Client: What is the starting design, and how does it sit on its target?

The target, a bacterial cupin type-2 domain-containing protein: MRKIISSIAIFTLLGGILMANDVKDFKQPFSAGEVNPYGKFFTGITYLNSLDDGDSGRKVSIANVTFEPCARTDWHYHTKGQALVVTAGSGIYKSWGGKARIIEPGDIVKINPNEKHFHAGGATTWMAHLAIMDSNDNKTIWLEKVSDEEYKQALKEATKQPNK

The starting 87-residue minibinder: QDVIELDDGEKVEILSVNVGNDGDPKEALVQVRTSDGKKYVMEVEFEYEDDDDDDDDDDFEFDEEAMEELIEFLKKQIKKEIKKLKQ

Here is the predicted structure of the unmutated complex.
């Protein structure tokens, strides 16, 4: 049995808006918002815009997440799951043990509770998606980084297509 | 909808819980909203008790009990930080 014996905490007011940046050249339906404040759980640069944090009694959150090329989440899961709605660009999604796939505008990614996964921009493409989550006690557990090698392998998996 | 009730009866909503668990949970980022509508993020780094048995490390799972204990720890830290703001 292990107990937490020490801690250091930093408590920061949110509410500043990082104005104007190069991300606005990426055409998408929702503003990218700010550089992702949870960026420590990502590789590369991503942006987060909280569109609905579930206030007014609604228990669904909606955020816009924008990925630069090669940017990606760590492996992670959500205790109550998540849906991604891709709105712009092109990226990849991969569940642990599954095959990586291309995700494009109009795609819905349905992520089950406790399902380990990652998602990312493409090798040369930006990607944006809405993240839709149960906001009632839905925890995100961030696991290991997705290495450059692992990401490149996932790209190869995702670009395997039937003969054209 | 997880809510912290402060000593004075004020309620603070927990909006998101993000836990870094690459081997051991060593960090968390928790977003809260205070009753005046302001939002804060608490970033916590923490250490576990020293343990002579290294093979009880489970890199891939929180069990439900461990998660509940972590959440209670985080709630205590949030109360502490909000008390500092009110001083």
């Amino acid at each position: 049995m292990r107990k937490i014996i020490s801690s250091i905490a930093i408590f920061t007011l949110l509410g500043g808006i990082l104005m104007a940046n190069d991300v606005k050249d990426f055409k998408q339906p929702f503003s990218a918002g700010e550089v992702n404040p949870y960026g420590k759980f990502f590789t590369g640069i991503t942006y987060l815009n909280s569109l609905d944090d579930g206030d007014s009694g609604r228990k669904v959150s909606i955020a816009n997440v924008t990925f630069e090329p090669c940017a990606r989440t760590d492996w992670h899961y959500h205790t109550k799951g998540q849906a991604l709605v891709v709105t712009a660009g092109s990226g990849i999604y991969k569940s642990w043990g599954g095959k990586a796939r291309i995700i494009e505008p109009g795609d819905i990614v349905k992520i089950n509770p406790n399902e380990k996964h990652f998602h990312a921009g493409g090798a040369t493409t930006w990607m944006a998606h809405l993240a839709i989550m149960d906001s009632n006690d839905n925890k995100t557990i961030w696991l290991e980084k997705v290495s450059d090698e692992e990401y490149k392998q996932a790209l190869k998996e995702a670009t395997k297509q039937p003969n054209k | 909808q997880d809510v912290i009730e402060l000593d004075d009866g004020e309620k603070v909503e927990i909006l998101s819980v993000n836990v870094g668990n690459d081997g051991d949970p060593k960090e968390a980022l928790v977003q809260v909203r205070t009753s005046d509508g302001k939002k804060y993020v608490m970033e916590v780094e923490f250490e576990y008790e020293d343990d002579d048995d290294d093979d009880d490390d489970d890199d891939f799972e929180f069990d439900e009990e461990a998660m509940e204990e972590l959440i209670e720890f985080l709630k205590k830290q949030i109360k502490k930080e909000i008390k500092k703001l009110k001083q």

Consultant: All structures and binding effects here are computed rather than measured. The binder's second strand pairs with target Thr140 and Trp142, and its fourth runs along the target's N-terminal stretch. Its third strand lies against target Tyr38, Lys40 and Phe41. This design is our first baseline.

Client: What is the impact of Val17 to Ala with Glu45 to Ile?

Consultant: Binder Val17 rests against target Lys139 and pairs backbones with Thr140, while binder Glu45 pairs with target Ile8. Predicted binding strength drops sharply, leaving no reliable placement. Alanine may offer too little packing, but either change could be responsible.

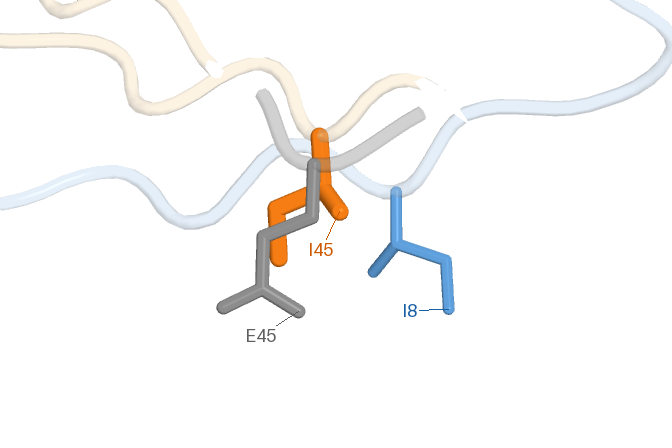
Glu45 to Ile near target Ile8, with the old side chain gray, the new one orange and target residues blue. These views use one predicted model apiece and draw its polar contacts as dashes; the text goes by what most predictions agree on, which may be fewer bonds.

Client: What's the verdict on Asp24 to Phe?

Consultant: Binder Asp24 forms a salt bridge from a loop to target Arg2. The prediction is very unfavourable, with no dependable pose. Losing the charge pair and exposing a greasy ring probably both hurt.

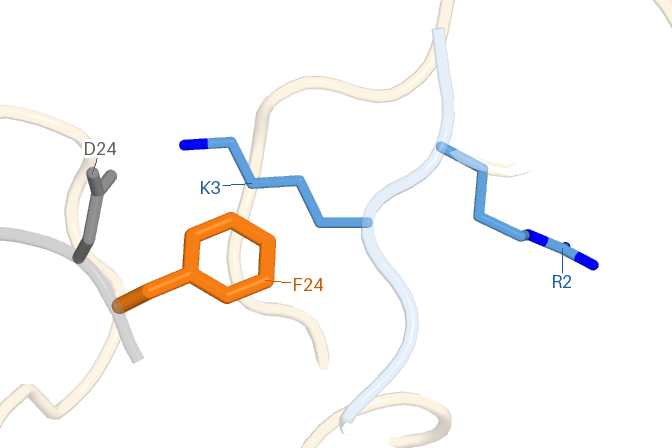
Asp24 to Phe, with target Arg2 and Lys3.

Client: Is the candidate with Val19 to Met and Glu49 to Arg predicted to bind more tightly or more loosely?

Consultant: Binder Val19 pairs with target Thr140 and Trp142 and touches Ile141; binder Glu49 pairs with target Lys3 and contacts Ile5. Far more loosely, the model predicts, and the placement is uncertain. Methionine favors strands less than valine, and arginine brings positive charge near Lys3, so both are suspects.

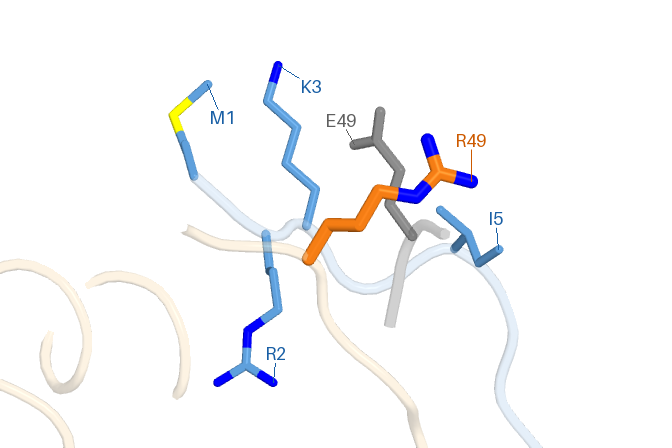
Glu49 to Arg beside target Arg2, Lys3 and Ile5.

Client: With Glu27 to Leu, is modelled binding tightened or loosened?

Consultant: Binder Glu27, in the third strand, lies against target Lys40 and Phe41 and salt-bridges to the lysine. Seemingly neither, in the prediction. Leucine touches both without the bridge, and binder Phe62 loses target Ile141. Nonpolar contact may compensate for the charge pair. The baseline stays.

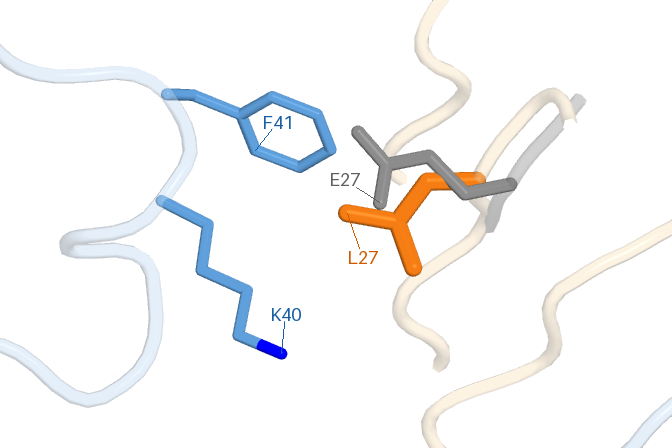
Glu27 to Leu beside target Lys40 and Phe41.

Client: Explain what Arg33 to Trp does.

Consultant: Binder Arg33 reaches from the third strand to bridge with target Asp53 and touch Asp55. The change severely impairs predicted binding, and no convincing complex emerges. A neutral, bulky ring probably suits that acidic loop poorly.

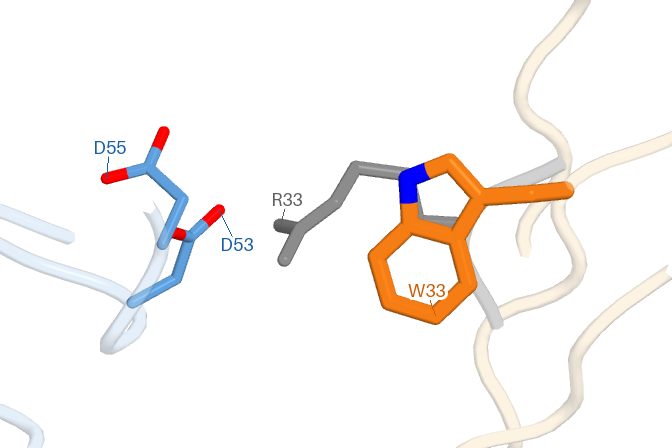
Arg33 to Trp, with target Asp53 and Asp55.

Client: How do Asp24 to Asn and Arg33 to Gly affect predicted binding strength?

Consultant: These binder residues make the bridges to target Arg2 and Asp53, respectively. Computed strength falls steeply, without a trustworthy pose. Neither replacement is bulky, which suggests that charge matters, though the two effects cannot be separated.

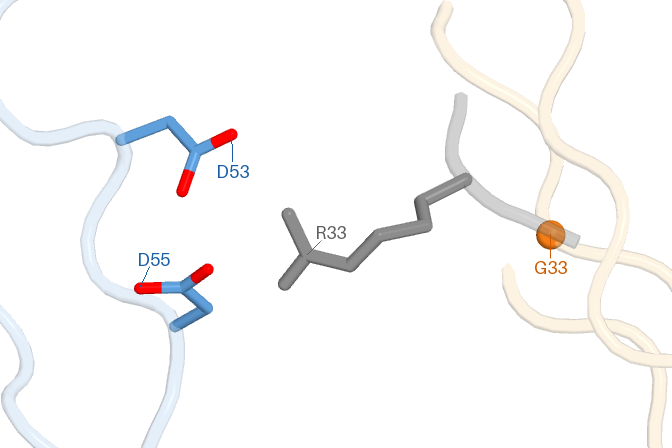
Arg33 to Gly near target Asp53 and Asp55.

Client: And the verdict on Asn18 to Ser?

Consultant: Binder Asn18, in the second strand, lies against target Trp142 and hydrogen-bonds to it. Unfavourable, with weaker predicted binding. Serine keeps a hydrogen bond and touches target Tyr38, but it no longer packs against the tryptophan, probably because it is shorter.

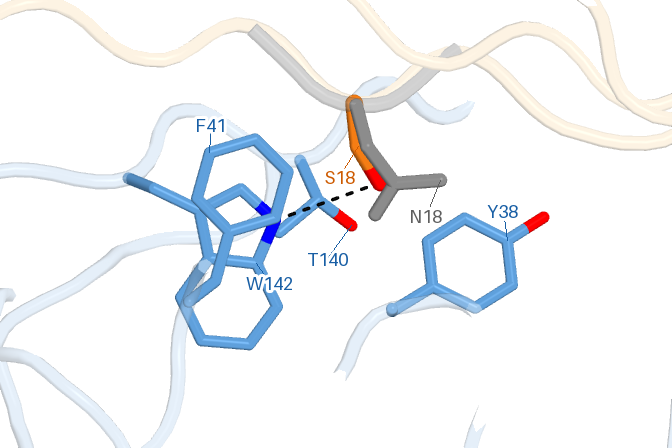
Asn18 to Ser, with target Tyr38 and Trp142.

Client: Is the candidate with Asn18 to Asp and Glu49 to Pro expected to hold more tightly or more loosely?

Consultant: Binder Asn18 meets target Trp142, and binder Glu49 pairs with target Lys3. Much more loosely, by prediction, with no settled pose. Proline lacks the backbone hydrogen used in strand pairing, though the new charge at position 18 could also hurt.

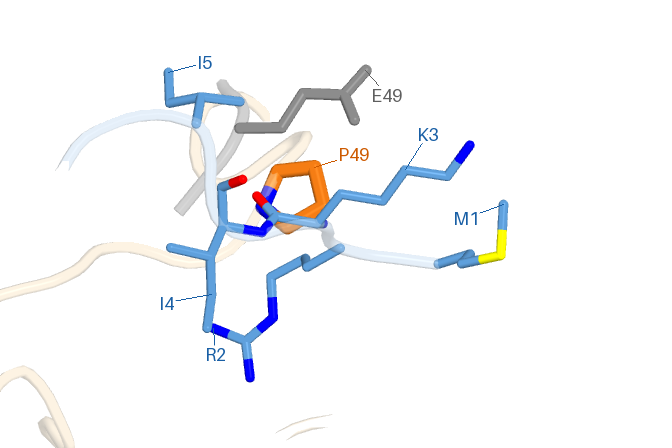
Glu49 to Pro beside target Lys3, Ile4 and Ile5.

Client: Is computed binding tightened or loosened by Gln1 to Arg?

Consultant: Gln1, at the binder's tip, only grazes target Ser135, Asn136 and Asp137. Tightened, by the look of the model. Arg1 hydrogen-bonds to target Ser135 and the Gly54 backbone, and its own backbone bonds to Asn136. A long, positive hydrogen-bond donor plausibly suits these acidic loops, although some binder packing against target Phe11, Leu13 and Leu14 disappears. This becomes the baseline.

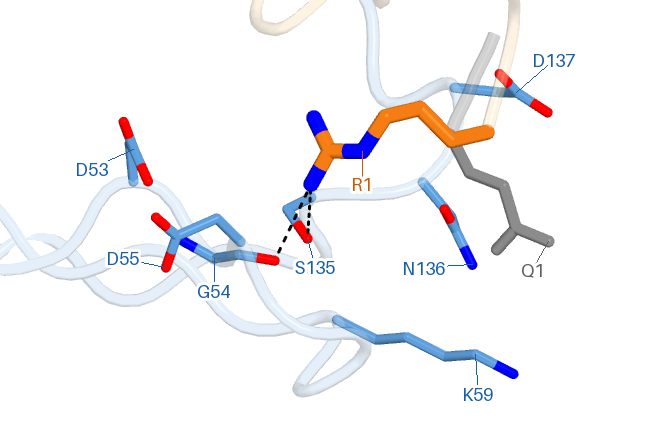
Gln1 to Arg among target Asp53, Gly54, Ser135 and Asn136.

Client: Explain the effect of Arg1 to Trp with Leu29 to Glu.

Consultant: Binder Arg1 makes those hydrogen bonds, and binder Leu29 nestles against target Tyr38, Lys40 and Phe41. The pair greatly impairs modelled binding, leaving the placement unresolved. Tryptophan cannot reproduce arginine's bonding, and glutamate puts charge against aromatic rings; either might explain it.

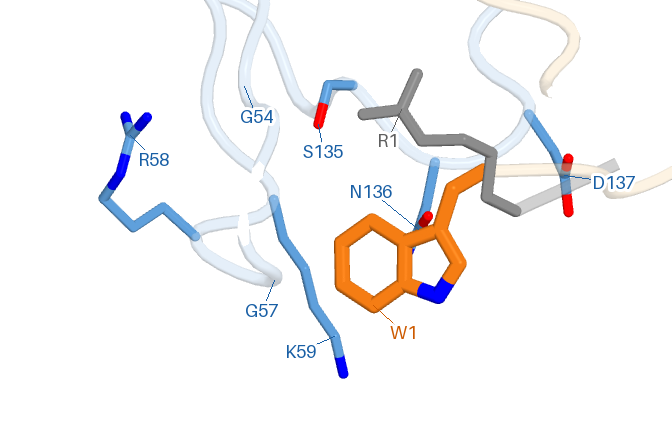
Arg1 to Trp near target Gly54, Ser135 and Asn136.

Client: What impact does Asn18 to Pro have?

Consultant: In this baseline, binder Asn18 touches target Tyr38 as well as bonding to Trp142. Predicted strength decreases greatly, and no credible pose remains. Proline loses the side-chain amide and probably distorts the strand between binder Val17 and Val19, which both pair with the target.

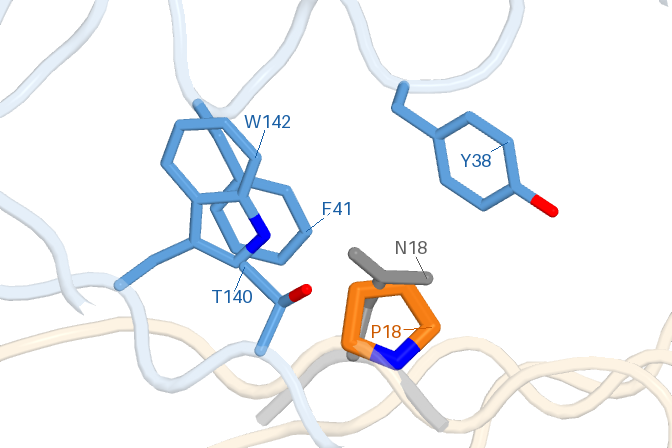
Asn18 to Pro, with target Tyr38 and Trp142.

Client: What's the verdict on Arg33 to Asn with Phe62 to Ile?

Consultant: Binder Arg33 now bridges to both target Asp53 and Asp55, and binder Phe62 leans from a loop onto target Ile141. Strongly unfavourable in the model, with an uncertain pose. That fits the other losses of arginine here, but removing the ring may contribute.

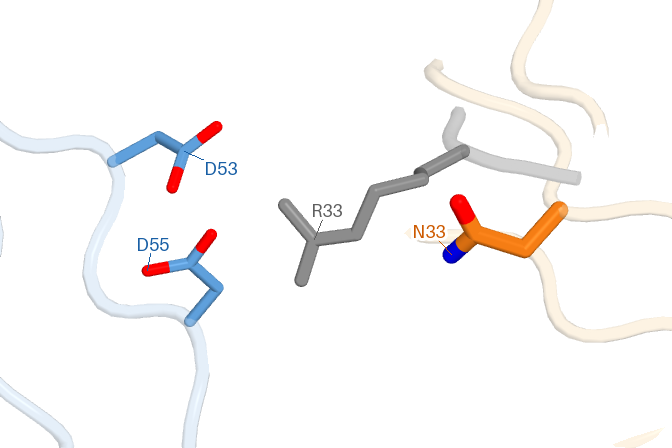
Arg33 to Asn near target Asp53 and Asp55.

Client: With Leu15 to Phe and Phe62 to Leu, is the candidate predicted to bind more tightly or more loosely than the baseline?

Consultant: Binder Leu15, in the second strand, just brushes target Asp53, while binder Phe62 contacts target Ile141. Far more loosely, according to the prediction. Phe15 presses against Asp53, Leu62 still reaches Ile141, and binder Arg1 loses its bonds to target Ser135 and Asn136. The new ring may crowd the acidic loop, but the contacts don't fully explain so large a drop.

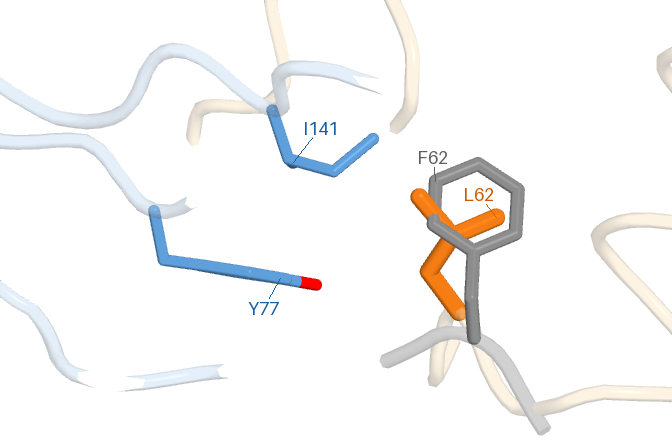
Phe62 to Leu, with target Tyr77 and Ile141.

Client: Does Asn21 to Val tighten or loosen the modelled binding?

Consultant: Binder Asn21, in the second strand, pairs backbones with target Trp142. Tightened, the model suggests. Valine keeps that pairing and adds packing against target Ile141, while binder Met67 regains contact with target Lys139. A branched, nonpolar residue probably suits both the strand and the isoleucine. Val21 joins Arg1 in the baseline.

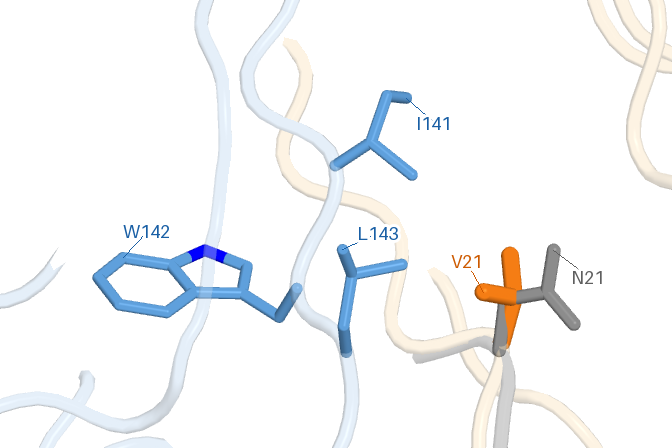
Asn21 to Val beside target Ile141, Trp142 and Leu143.

Client: Explain what Val21 to His does.

Consultant: Binder Val21 has those contacts with target Ile141 and Trp142. The change impairs predicted binding. Histidine keeps both, so contacts alone don't explain it; like asparagine, it may be too polar for this spot. Valine stays.

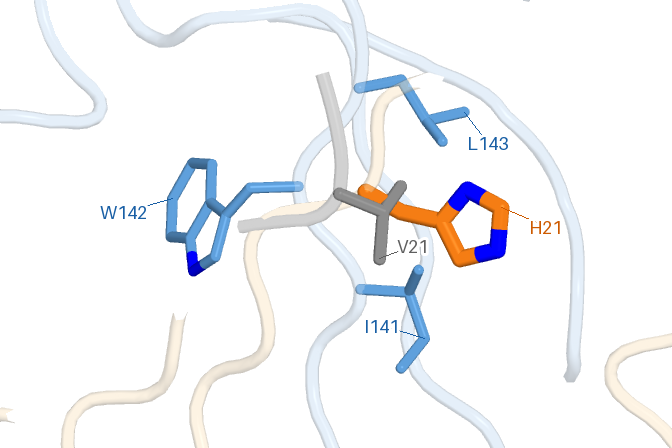
Val21 to His beside target Ile141, Trp142 and Leu143.

Client: What is the impact of Glu27 to Asp with Val41 to Phe?

Consultant: Binder Glu27 bridges to target Lys40 and touches the target's Phe41. Binder Val41, in the fourth strand, pairs with target Thr12 and contacts Leu14. Predicted binding strength increases. Asp27 keeps only the bridge, while the binder's new Phe41 pairs with target Phe11 and packs against Phe11, Leu13, Pro37 and Tyr38. The target's N-terminal strand appears to slide by a residue here. Filling that nonpolar cluster is a plausible reason, but neither change is tested alone. Both enter the baseline.

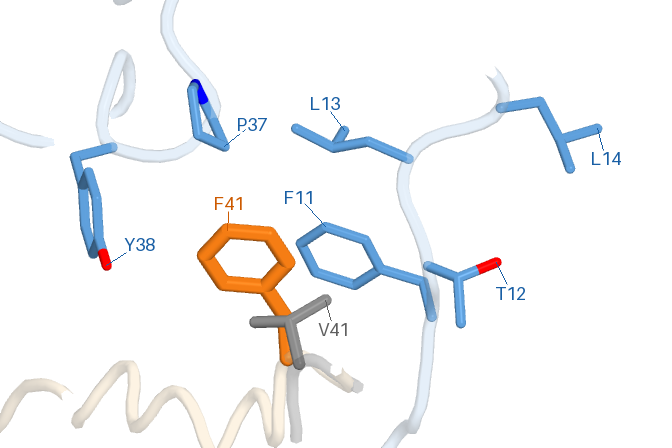
Val41 to Phe among target Phe11, Leu13, Pro37 and Tyr38.

Client: What's the verdict on the binder's Asp53 to Asn?

Consultant: That loop residue has no lasting contact with the target. Neutral: predicted binding is essentially unchanged. Asparagine skims target Met1, and binder Asp57 gains a bridge to target Arg2, with no evident benefit. The position is probably too peripheral to matter much, and the baseline stays.

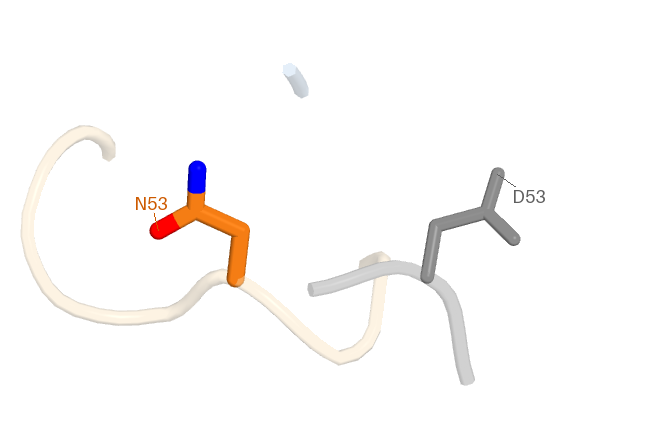
Asp53 to Asn in the binder, with no target residue close enough to draw.

Client: Which design is best overall?

Consultant: The one carrying Gln1 to Arg, Asn21 to Val, Glu27 to Asp and Val41 to Phe. Its modelled interface is confident, and its predicted binding is far better than the starting design's.

Its sequence is: RDVIELDDGEKVEILSVNVGVDGDPKDALVQVRTSDGKKYFMEVEFEYEDDDDDDDDDDFEFDEEAMEELIEFLKKQIKKEIKKLKQ

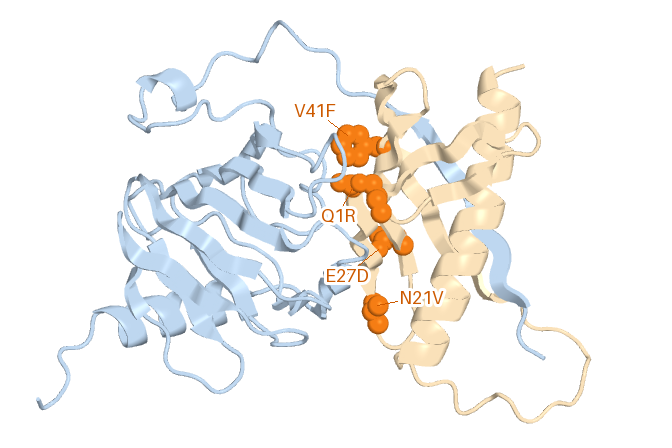
The whole final complex, with the target pale blue, the binder pale orange and side chains that differ from the start as orange spheres.

Client: So what does this target want from a binder?

Consultant: The predictions favor two paired strands: binder residues 17 to 21 along target Thr140 to Trp142, and 41 to 49 along target Lys3 to Phe11. On the binder, they favor valine at 21 against target Ile141 and asparagine at 18 against target Trp142. With less certainty, since these change only alongside other positions, they favor valines at 17 and 19, leucine at 29 and phenylalanines at 41 and 62.

Around that core they favor complementary charge: binder Arg1 and Arg33 by the target's Asp53 loop, and binder Asp24 opposite target Arg2. Binder positions 27 and 53 look more tolerant. The predictions argue against proline in the pairing strands, polar residues at 21, and trading the charges at 24 and 33 for aromatic rings.